The starting design is a 115-residue nanobody that sits across a mostly helical face of its target, a DUF6673 domain-containing protein. Every structure and binding outcome here is a computer prediction based on a model's assessment of the interface, and none is measured.

Target sequence: MFIWNKEKYPFSILDADTMDKFNAEFVKMLGSLADYEKENSVDGKIYGKGIKEECKIIDAFFNEVLGEGVAEKMFGETYNLADRTSAVKKIYNLTERQLQEEKAKIKEIAKMATGDDKK

Starting nanobody, numbered sequentially rather than by an antibody scheme: QVQLQESGGGLVQAGGSLRLSCAVSGIVFSLYDMYWYRQAPGKQRELVAIIDFLDRTNYADSAKGRFTISRDNTKNTVYLQMDNLKPEDTAVYYCNARTAAGSYWGQGTQVTVSS

This is the structural model for those sequences.
């Protein structure tokens, strides 16, 4: 479960389709941000229009990964880039926690099998 | 244009400390990994430290225990705190951002450590 502002969104990186979708959309989001920044930064500045466009790129990522209309539920009608980047970090950390928790369960199962042999 | 600007270099006695800064503009800074490199005269540019977008850090062996990379996403700035400096740390220090659209470098800041 991905949690944002006390709302829960179904999410498991351990599902193969979810993992493939997340990885593809994450790469796509970063590429779209990088392309926009290369073409639209003026003297190292990004103006309010640019912030809105980068927010929309991130919103598309969440809509693809968590479902249609999710970005509007998460962020409302605001264009706060910091909220969006915080949400990206949070869902990425969730993917790593889910993978690490599964790895730990596999190690415990292996230890139980070894301990069972000793008994 | 994406811009990276290092500052904080200078001349320092061995055993001393310096704090380098790199101000970054034109990218969504908080979603990018940031790097410090250095290049001494006659040597190849070498990686010093990494800080990823989740604030996880990694260091070259020559920097471990003496250097600390950090970032402030509200100021779009990455830092390199350098303690217990040695003459072999003398180099031009560069910050770097790697993106899918290109790799961006600052102009570098000179660090000189005297005996």
């Amino acid at each position: 479960m991905f949690i944002w502002n006390k709302e829960k969104y179904p999410f498991s990186i351990l599902d193969a389709d979810t993992m493939d979708k997340f990885n593809a959309e994450f790469v796509k989001m970063l590429g779209s941000l990088a392309d926009y920044e290369k073409e639209n930064s003026v003297d190292g500045k990004i103006y309010g229009k640019g912030i809105k466009e980068e927010c929309k790129i991130i919103d598309a990522f969440f809509n693809e990964v968590l479902g249609e209309g999710v970005a509007e539920k998460m962020f409302g009608e605001t264009y706060n880039l910091a909220d969006r980047t915080s949400a990206v970090k949070k869902i990425y950390n969730l993917t790593e926690r889910q993978l690490q928790e599964e790895k730990a369960k596999i190690k415990e199962i292996a230890k139980m099998a070894t301990g069972d042999d000793k008994k | 244009q994406v811009q990276l600007q290092e500052s904080g270099g200078g001349l320092v006695q061995a055993g001393g400390s310096l704090r380098l800064s790199c101000a970054v503009s034109g990218i969504v800074f908080s979603l990018y990994d940031m790097y410090w490199y250095r290049q001494a005269p006659g040597k190849q540019r070498e990686l010093v430290a990494i800080i990823d977008f989740l604030d996880r850090t990694n260091y070259a062996d020559s920097a471990k225990g003496r250097f600390t990379i950090s970032r402030d996403n509200t100021k779009n700035t990455v830092y390199l705190q350098m303690d217990n400096l040695k003459p072999e740390d003398t180099a031009v220090y560069y910050c770097n951002a790697r993106t899918a659209a290109g790799s961006y470098w600052g102009q570098g800041t000179q660090v000189t450590v005297s005996s």

At one end of the site, binder Q1, Q3, S25 and G26 meet the target loop carrying S41 and G44. CDR1 covers the middle, with V28 against target E54 and L81, L31 against target T85 and V88, and Y32 hydrogen-bonded to target E37. In CDR2, F53 and L54 lie on target K89 and Y92, and R56 forms a salt bridge with target E96. CDR3 rests A101 on target A34 and K38.

The first step, F53E + Y104Q, is predicted to weaken binding greatly. In the starting design, binder F53 lies against target F26, K89 and Y92, while Y104 in CDR3 only grazes target K38. The variant cannot be placed reliably, so its contacts are unknown. Trading an aromatic ring for a carboxylate beside aromatic target residues is a plausible cause, though the replacements are not separated. The starting sequence remains the working design.

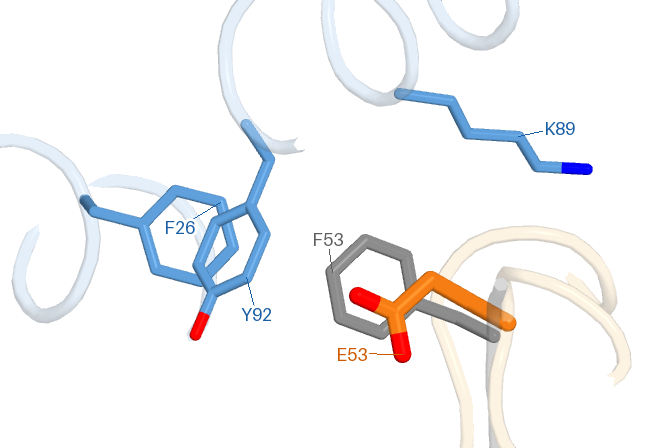
F53E laid onto the earlier pose near target F26, K89 and Y92, with the old side chain gray, the new one orange and target residues blue. Only one of the repeated predictions is pictured each time, with dashes for its possible hydrogen bonds; the discussion ignores those that don't recur across predictions.

With V28T + S30D, both in CDR1, predicted binding is stronger. Binder V28 presents only carbon to target E54 and L81. Threonine has nearly the same shape, keeps the backbone hydrogen bond to target E37, and adds side-chain hydrogen bonds to target E37 and E54. Binder D30 preserves the serine's hydrogen bond to target T85 and also packs against that residue. Nearby, binder L31 gains target L30, while binder Y32 and A101 lose their packing. A hydroxyl beside the glutamates is an attractive explanation, but the gain belongs to the pair, and both enter the working design.

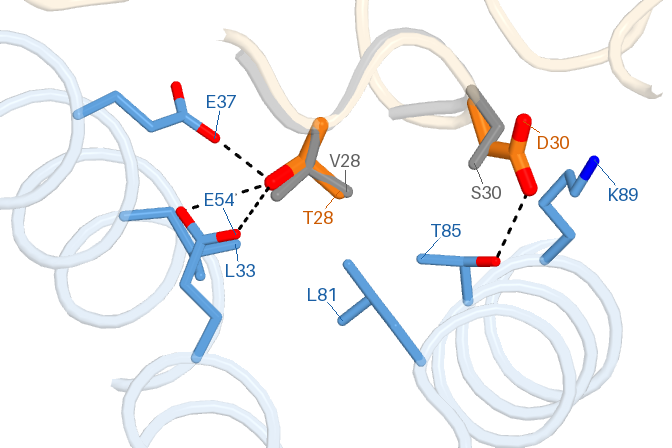
V28T + S30D with target E37, E54, L81 and T85.

Next, L31F + T99L makes the nanobody much less likely to bind, by the model. Binder F31 keeps the leucine's contacts with target L30, T85 and V88 and extends to L33 and I58. In CDR3, where T99 has no consistent partner, L99 reaches target L30. Binder L54 loses target N93. The added hydrophobic contact does not amount to a better fit, perhaps because the extra bulk shifts how the loops sit. Neither replacement is kept.

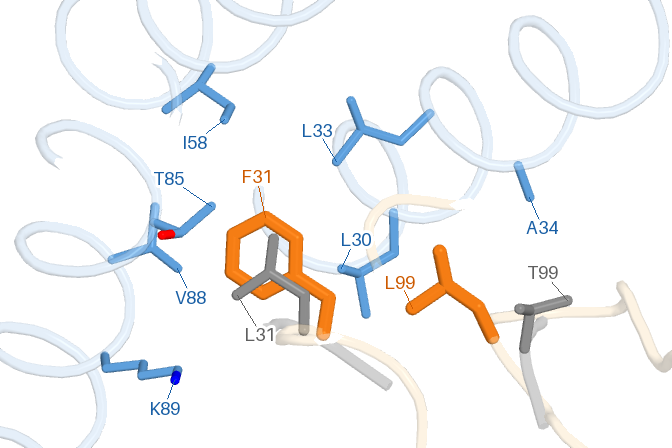
L31F + T99L with target L30, L33, I58, T85 and V88.

The CDR2 pair F53Y + L54N is predicted to be very harmful and is dropped. In the working design, binder F53 and L54 together cover target K89 and Y92, with the leucine also touching target N93. The model finds no dependable arrangement for the variant. Both replacements add polar groups, which may suit the tyrosine ring and the lysine's hydrocarbon stem poorly.

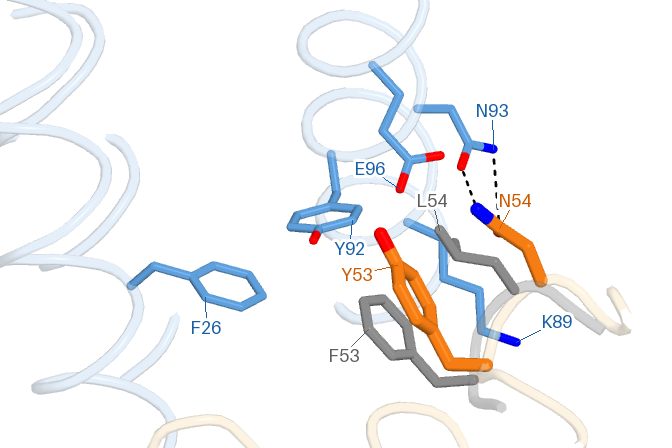
F53Y + L54N with target F26, K89, Y92 and N93.

G102A, alone in CDR3, is predicted to strengthen binding and joins the working design. The glycine has no lasting contact with the target, and the alanine only brushes target A34, so contacts explain little. Alanine allows fewer backbone conformations than glycine and may help hold the loop in a useful shape.

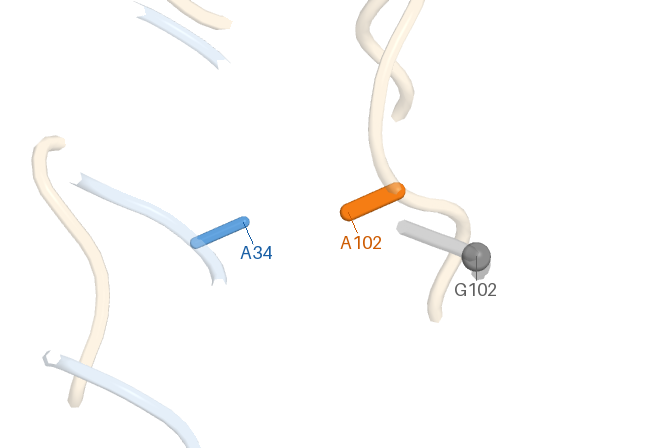
G102A beside target A34.

Predicted binding is weaker after T28I + A100G, so the pair is left out. Binder I28 packs against target L33, E54 and L81 and retains the backbone bond to E37, but it cannot make the threonine's side-chain hydrogen bonds. Binder position 100 skims target L30 as either alanine or glycine. Binder L31 also loses target L30, and a backbone bond to target S41 passes from binder Q1 to G26. The missing hydroxyl is a likely cost, although a more flexible CDR3 could contribute.

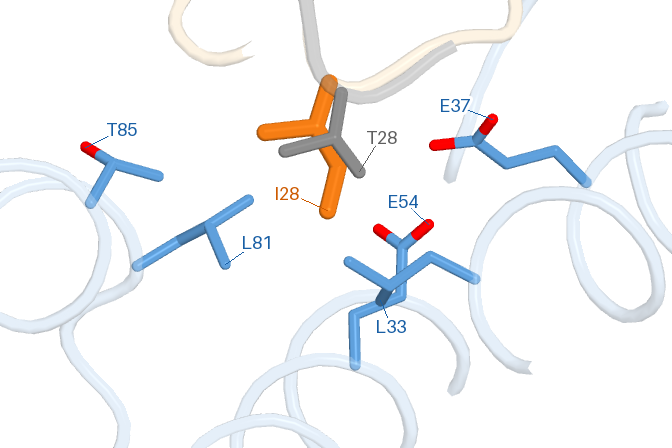
T28I with target L33, E37, E54 and L81.

F53Y by itself is predicted to weaken binding sharply. The tyrosine lies on target K89 and Y92 just as the phenylalanine does, and binder V2 gains a backbone bond to target S41, so the contacts do not account for the loss. The only chemical difference is a hydroxyl, which may be crowded or cut off from water here. The working design keeps F53.

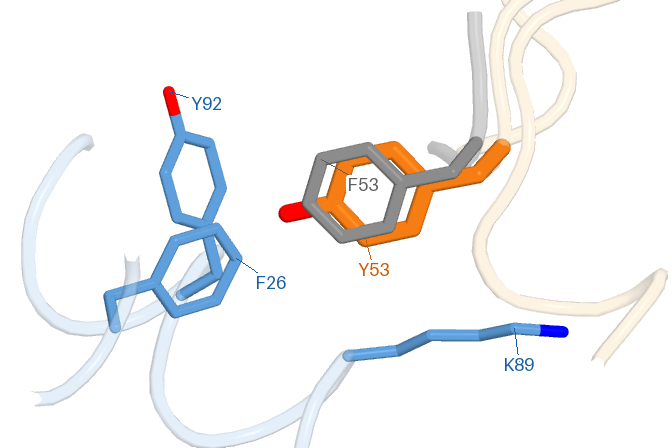
F53Y with target F26, K89 and Y92.

The step D30F + L54M leaves the design far less likely to bind, by the model, and is not adopted. Binder M54 touches the same target residues as the leucine: K89, Y92 and N93. Binder F30 lies against target T85 and K89 but gives up the aspartate's hydrogen bond to T85, and binder Q1 loses a bond to target S41. Removing a hydrogen-bonding, negatively charged group near a lysine could be the larger cost, though the methionine's share is unknown.

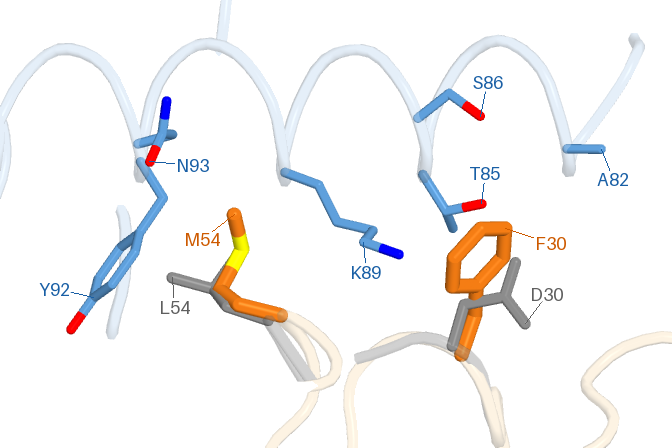
D30F + L54M with target T85, K89, Y92 and N93.

For L31T + R56K, predicted binding is much weaker. Before the change, binder L31 nestles among target L30, T85 and V88, and binder R56 pairs with target E96. Afterwards the model cannot settle on a binding position. Threonine probably fills the leucine's largely nonpolar site poorly, and lysine keeps the charge but lacks arginine's broad hydrogen-bonding group. Either could matter, and both are discarded.

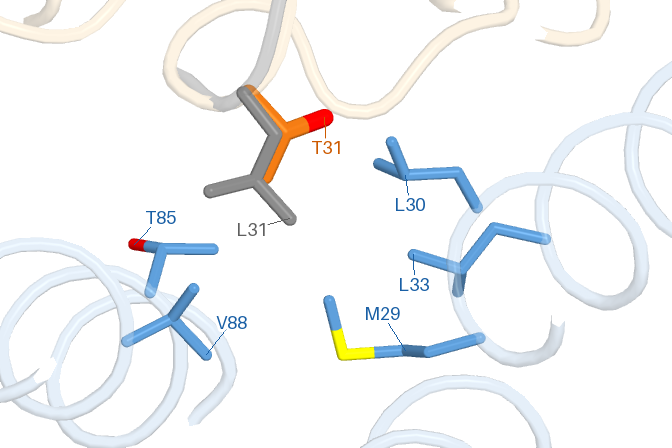
L31T laid onto the earlier pose, with target M29, L30, L33, T85 and V88.

I27Y + T28Y in CDR1 is predicted to be harmful. Where binder I27 touches only target E37, Y27 spreads over target E37, I46, G50, I51, E54 and L81, with hydrogen bonds to E37 and the Y47 backbone. Binder Y28 trades the threonine's bonds to the glutamates for packing on target L33 and E37 and a bond to the A34 backbone. Meanwhile binder Q1 and G26 lose their backbone pairing with target G44, and Q1 loses a bond to target S41. The large rings seem to gain surface at the expense of well-placed hydrogen bonds, and the working design is unchanged.

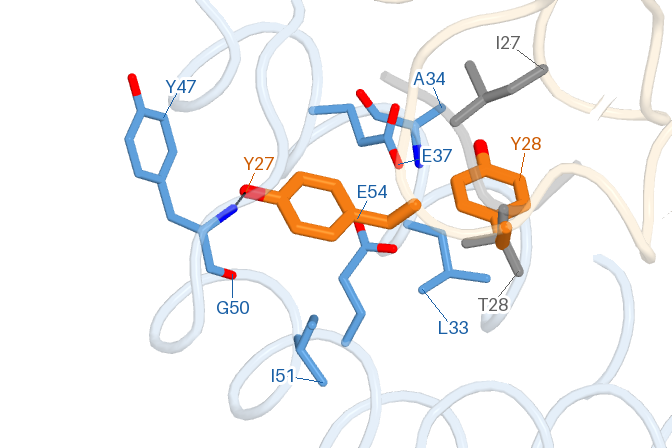
I27Y + T28Y, with the old binder laid onto the new pose, near target L33, A34, E37, Y47 and E54.

D55G in CDR2 is predicted to be harmless, with binding about the same. Neither aspartate nor glycine holds a contact with the target, which fits the indifference. With nothing gained, the working design retains D55.

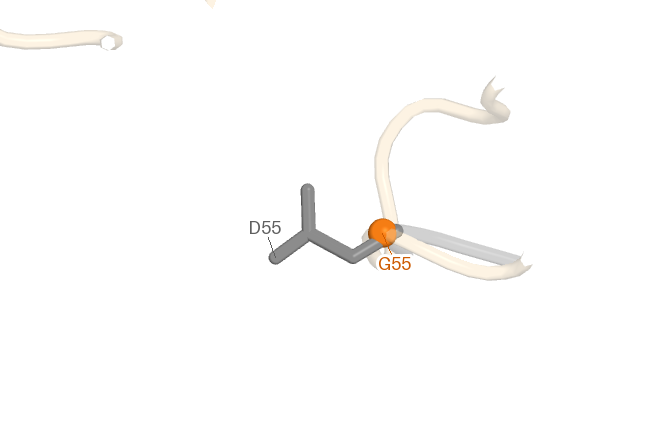
D55G, with no target residue near enough to draw.

With T28P, the model rates the nanobody much less likely to bind. Proline still touches target E37, but the threonine's hydrogen bonds to target E37 and E54 are gone, and binder L31 loses target L30. Proline has neither a hydroxyl nor a backbone NH to donate, which may be why it fares worse than the variant with isoleucine, where the backbone bond survives. Binder T28 stays.

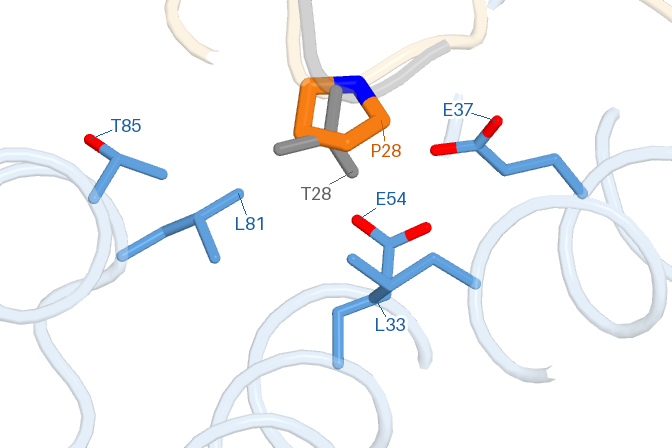
T28P with target L33, E37, E54 and L81.

T28I + A101S is predicted to weaken binding and is set aside. Binder I28 again exchanges side-chain hydrogen bonds for packing on target L33, E54 and L81. Binder A101 now rests on target L30, and serine keeps that contact while adding a hydrogen bond to the backbone of target G31. T28I has lost ground with different companions, which points toward the threonine hydroxyl without isolating it.

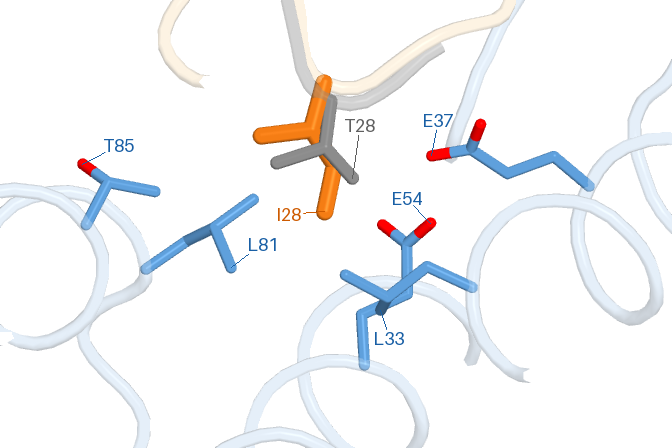
T28I among target L33, E37, E54, L81 and T85.

The CDR1 step G26P + Y32D gives far weaker predicted binding and is not carried forward. In the working design, binder G26 pairs backbone to backbone with target G44, and binder Y32 lightly touches target A34 and E37. The variant has no trustworthy placement. Proline may distort the backbone that meets the target loop, and aspartate may be repelled by target E37.

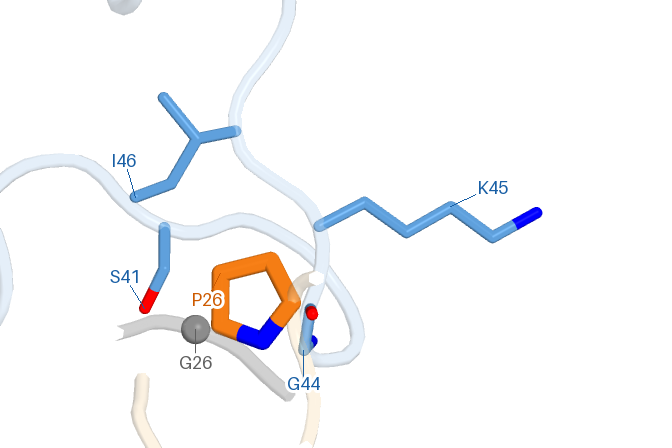
G26P laid onto the earlier pose, with target S41, G44, K45 and I46.

T99Y in CDR3 is predicted to be very harmful. Binder T99 by now lies against target L30, and the tyrosine extends that contact to target A34. Binder Y32 gains a hydrogen bond to target E37, but binder A101 comes off target L30. The ring may be too large to fit without displacing the rest of CDR3, and it is not kept.

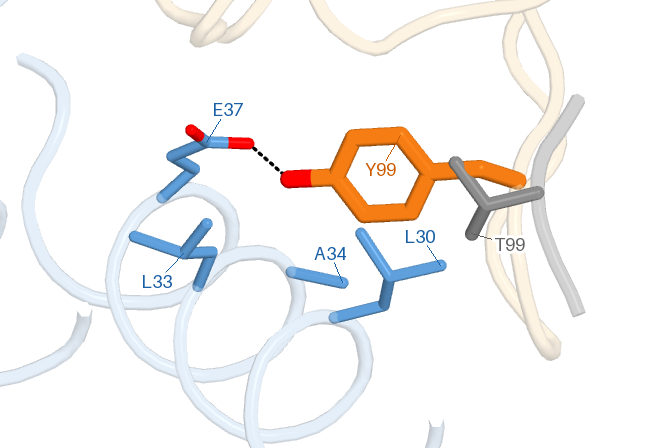
T99Y with target L30, L33, A34 and E37.

D52T + T99N is predicted to be helpful, and both replacements pass into the working design. Binder position 52 in CDR2 has no regular target partner before or after, and N99 touches target L30 as the threonine does. The new contact is elsewhere, a hydrogen bond from binder R56 to target N93. Removing the charge at position 52 might let CDR2 settle differently, or asparagine might suit CDR3 better, but this step cannot tell them apart.

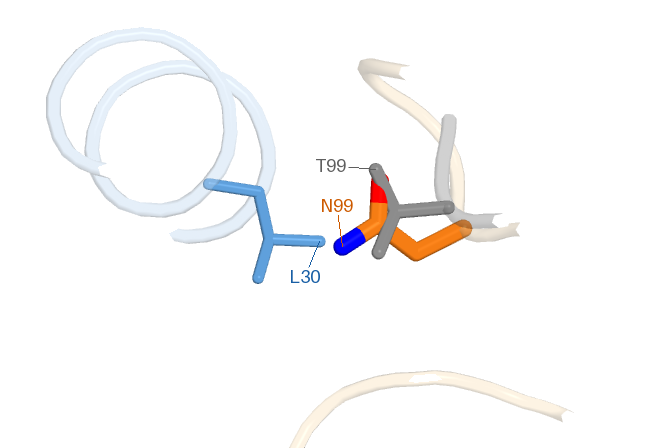
T99N beside target L30.

On this working design, L31F + N99L is predicted to weaken binding greatly. Binder F31 again adds target L33 and I58 to its contacts, L99 adds target A34, and Y32 bonds to target E37. However, binder L54 loses target N93, A101 loses target L30, and Y104 loses target K38. Bulk in the middle of the interface appears to loosen the flanking loops, and the pair is rejected.

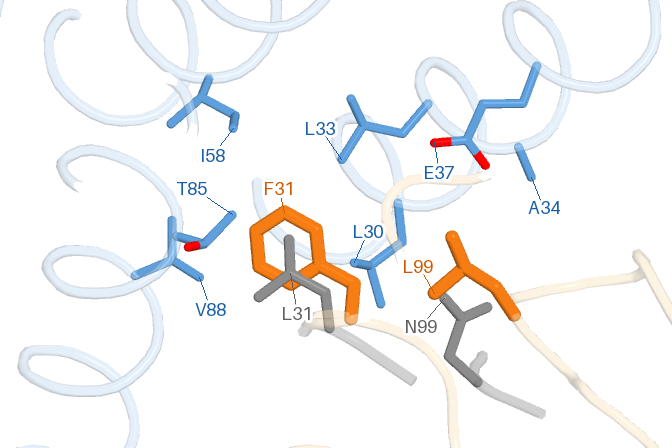
L31F + N99L with target L30, L33, A34, I58 and V88.

Predicted binding is also much weaker with N99V alone. Valine touches target L30 as asparagine does, yet binder A101 and Y104 lose their hold on target L30 and K38, respectively, while binder Y32 bonds to target E37. Valine is small, so bulk cannot be the whole difficulty at this position. Polarity, or its influence on the shape of the loop, probably matters too. Binder N99 is retained.

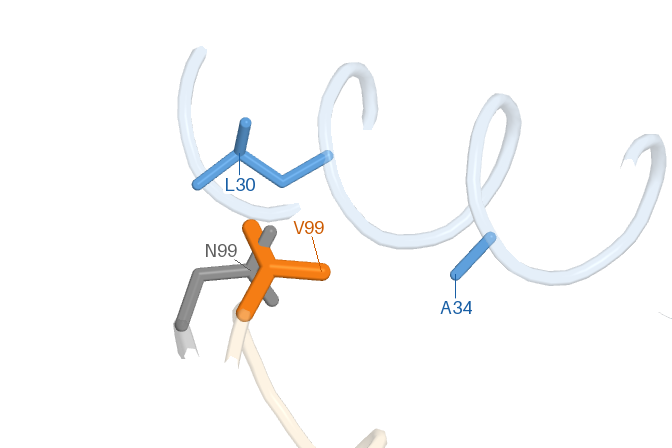
N99V with target L30 and A34.

N99Y + Y104L makes the design far less likely to bind, by the model, and is not taken up. Binder Y99 reaches beyond target L30 to L33 and A34, and hydrogen-bonds to target E37 and the A34 backbone. Binder Y32 gains a bond to target E37, and F53 gains target F26. Against that, binder L104 lacks the tyrosine's contact with target K38, A101 leaves target L30, and S25 stops packing on target G44. A bond to target S41 also moves from binder Q1 to G26. The earlier T99Y result suggests that the ring at position 99 could be enough to explain the loss.

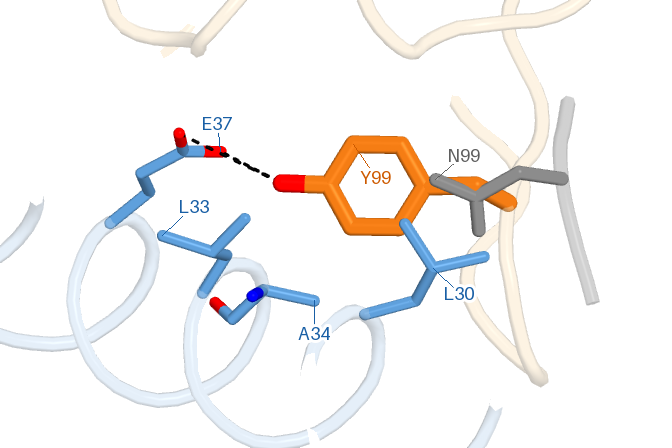
N99Y with target L30, L33, A34 and E37.

The best design overall carries V28T + S30D + D52T + T99N + G102A. Its predicted binding is much stronger than that of the starting design, and its interface is modelled with confidence.

Final sequence: QVQLQESGGGLVQAGGSLRLSCAVSGITFDLYDMYWYRQAPGKQRELVAIITFLDRTNYADSAKGRFTISRDNTKNTVYLQMDNLKPEDTAVYYCNARNAAASYWGQGTQVTVSS

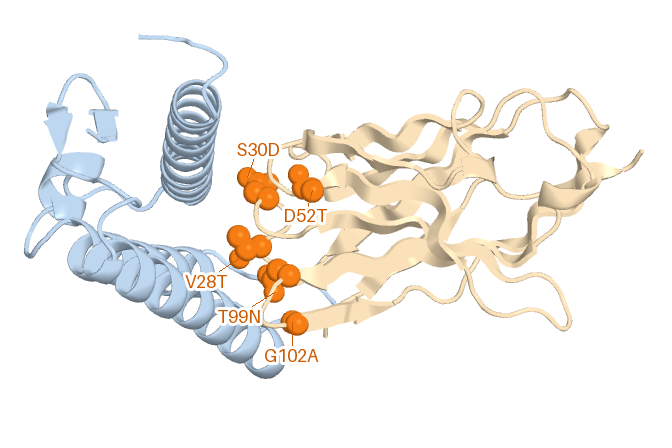
The whole final complex, with the target pale blue, the binder pale orange and the side chains that differ from the start as orange spheres.

Against this target, the predictions favor a CDR1 with compact polar side chains beside a moderately sized hydrophobic one. Binder T28 offers its backbone and hydroxyl to the acidic patch of target E37 and E54, D30 hydrogen-bonds to target T85, and L31 fits among target L30, T85 and V88. Binder Q1, S25 and G26 hold the target loop around S41 and G44, largely through backbone hydrogen bonds.

In CDR2, they favor nonpolar F53 and L54 over target K89 and Y92, with R56 reaching target N93 and E96. In CDR3, they favor a small polar residue at position 99, asparagine in the best design, and alanine at 102, with A101 resting on target L30 and Y104 on target K38. The preferences at binder positions 53, 99 and 102 have support from single replacements, while most others rest on paired replacements or on contacts alone.

The predictions disfavor tyrosine at binder position 53, proline at 28, and valine or tyrosine at 99. Less directly, they also argue against swapping out L31 or adding aromatic bulk at positions 27, 28 and 30. Larger side chains often touch more of this target while predicted binding falls, so the favored binder keeps its side chains matched in size and polarity and leaves the neighboring contacts intact.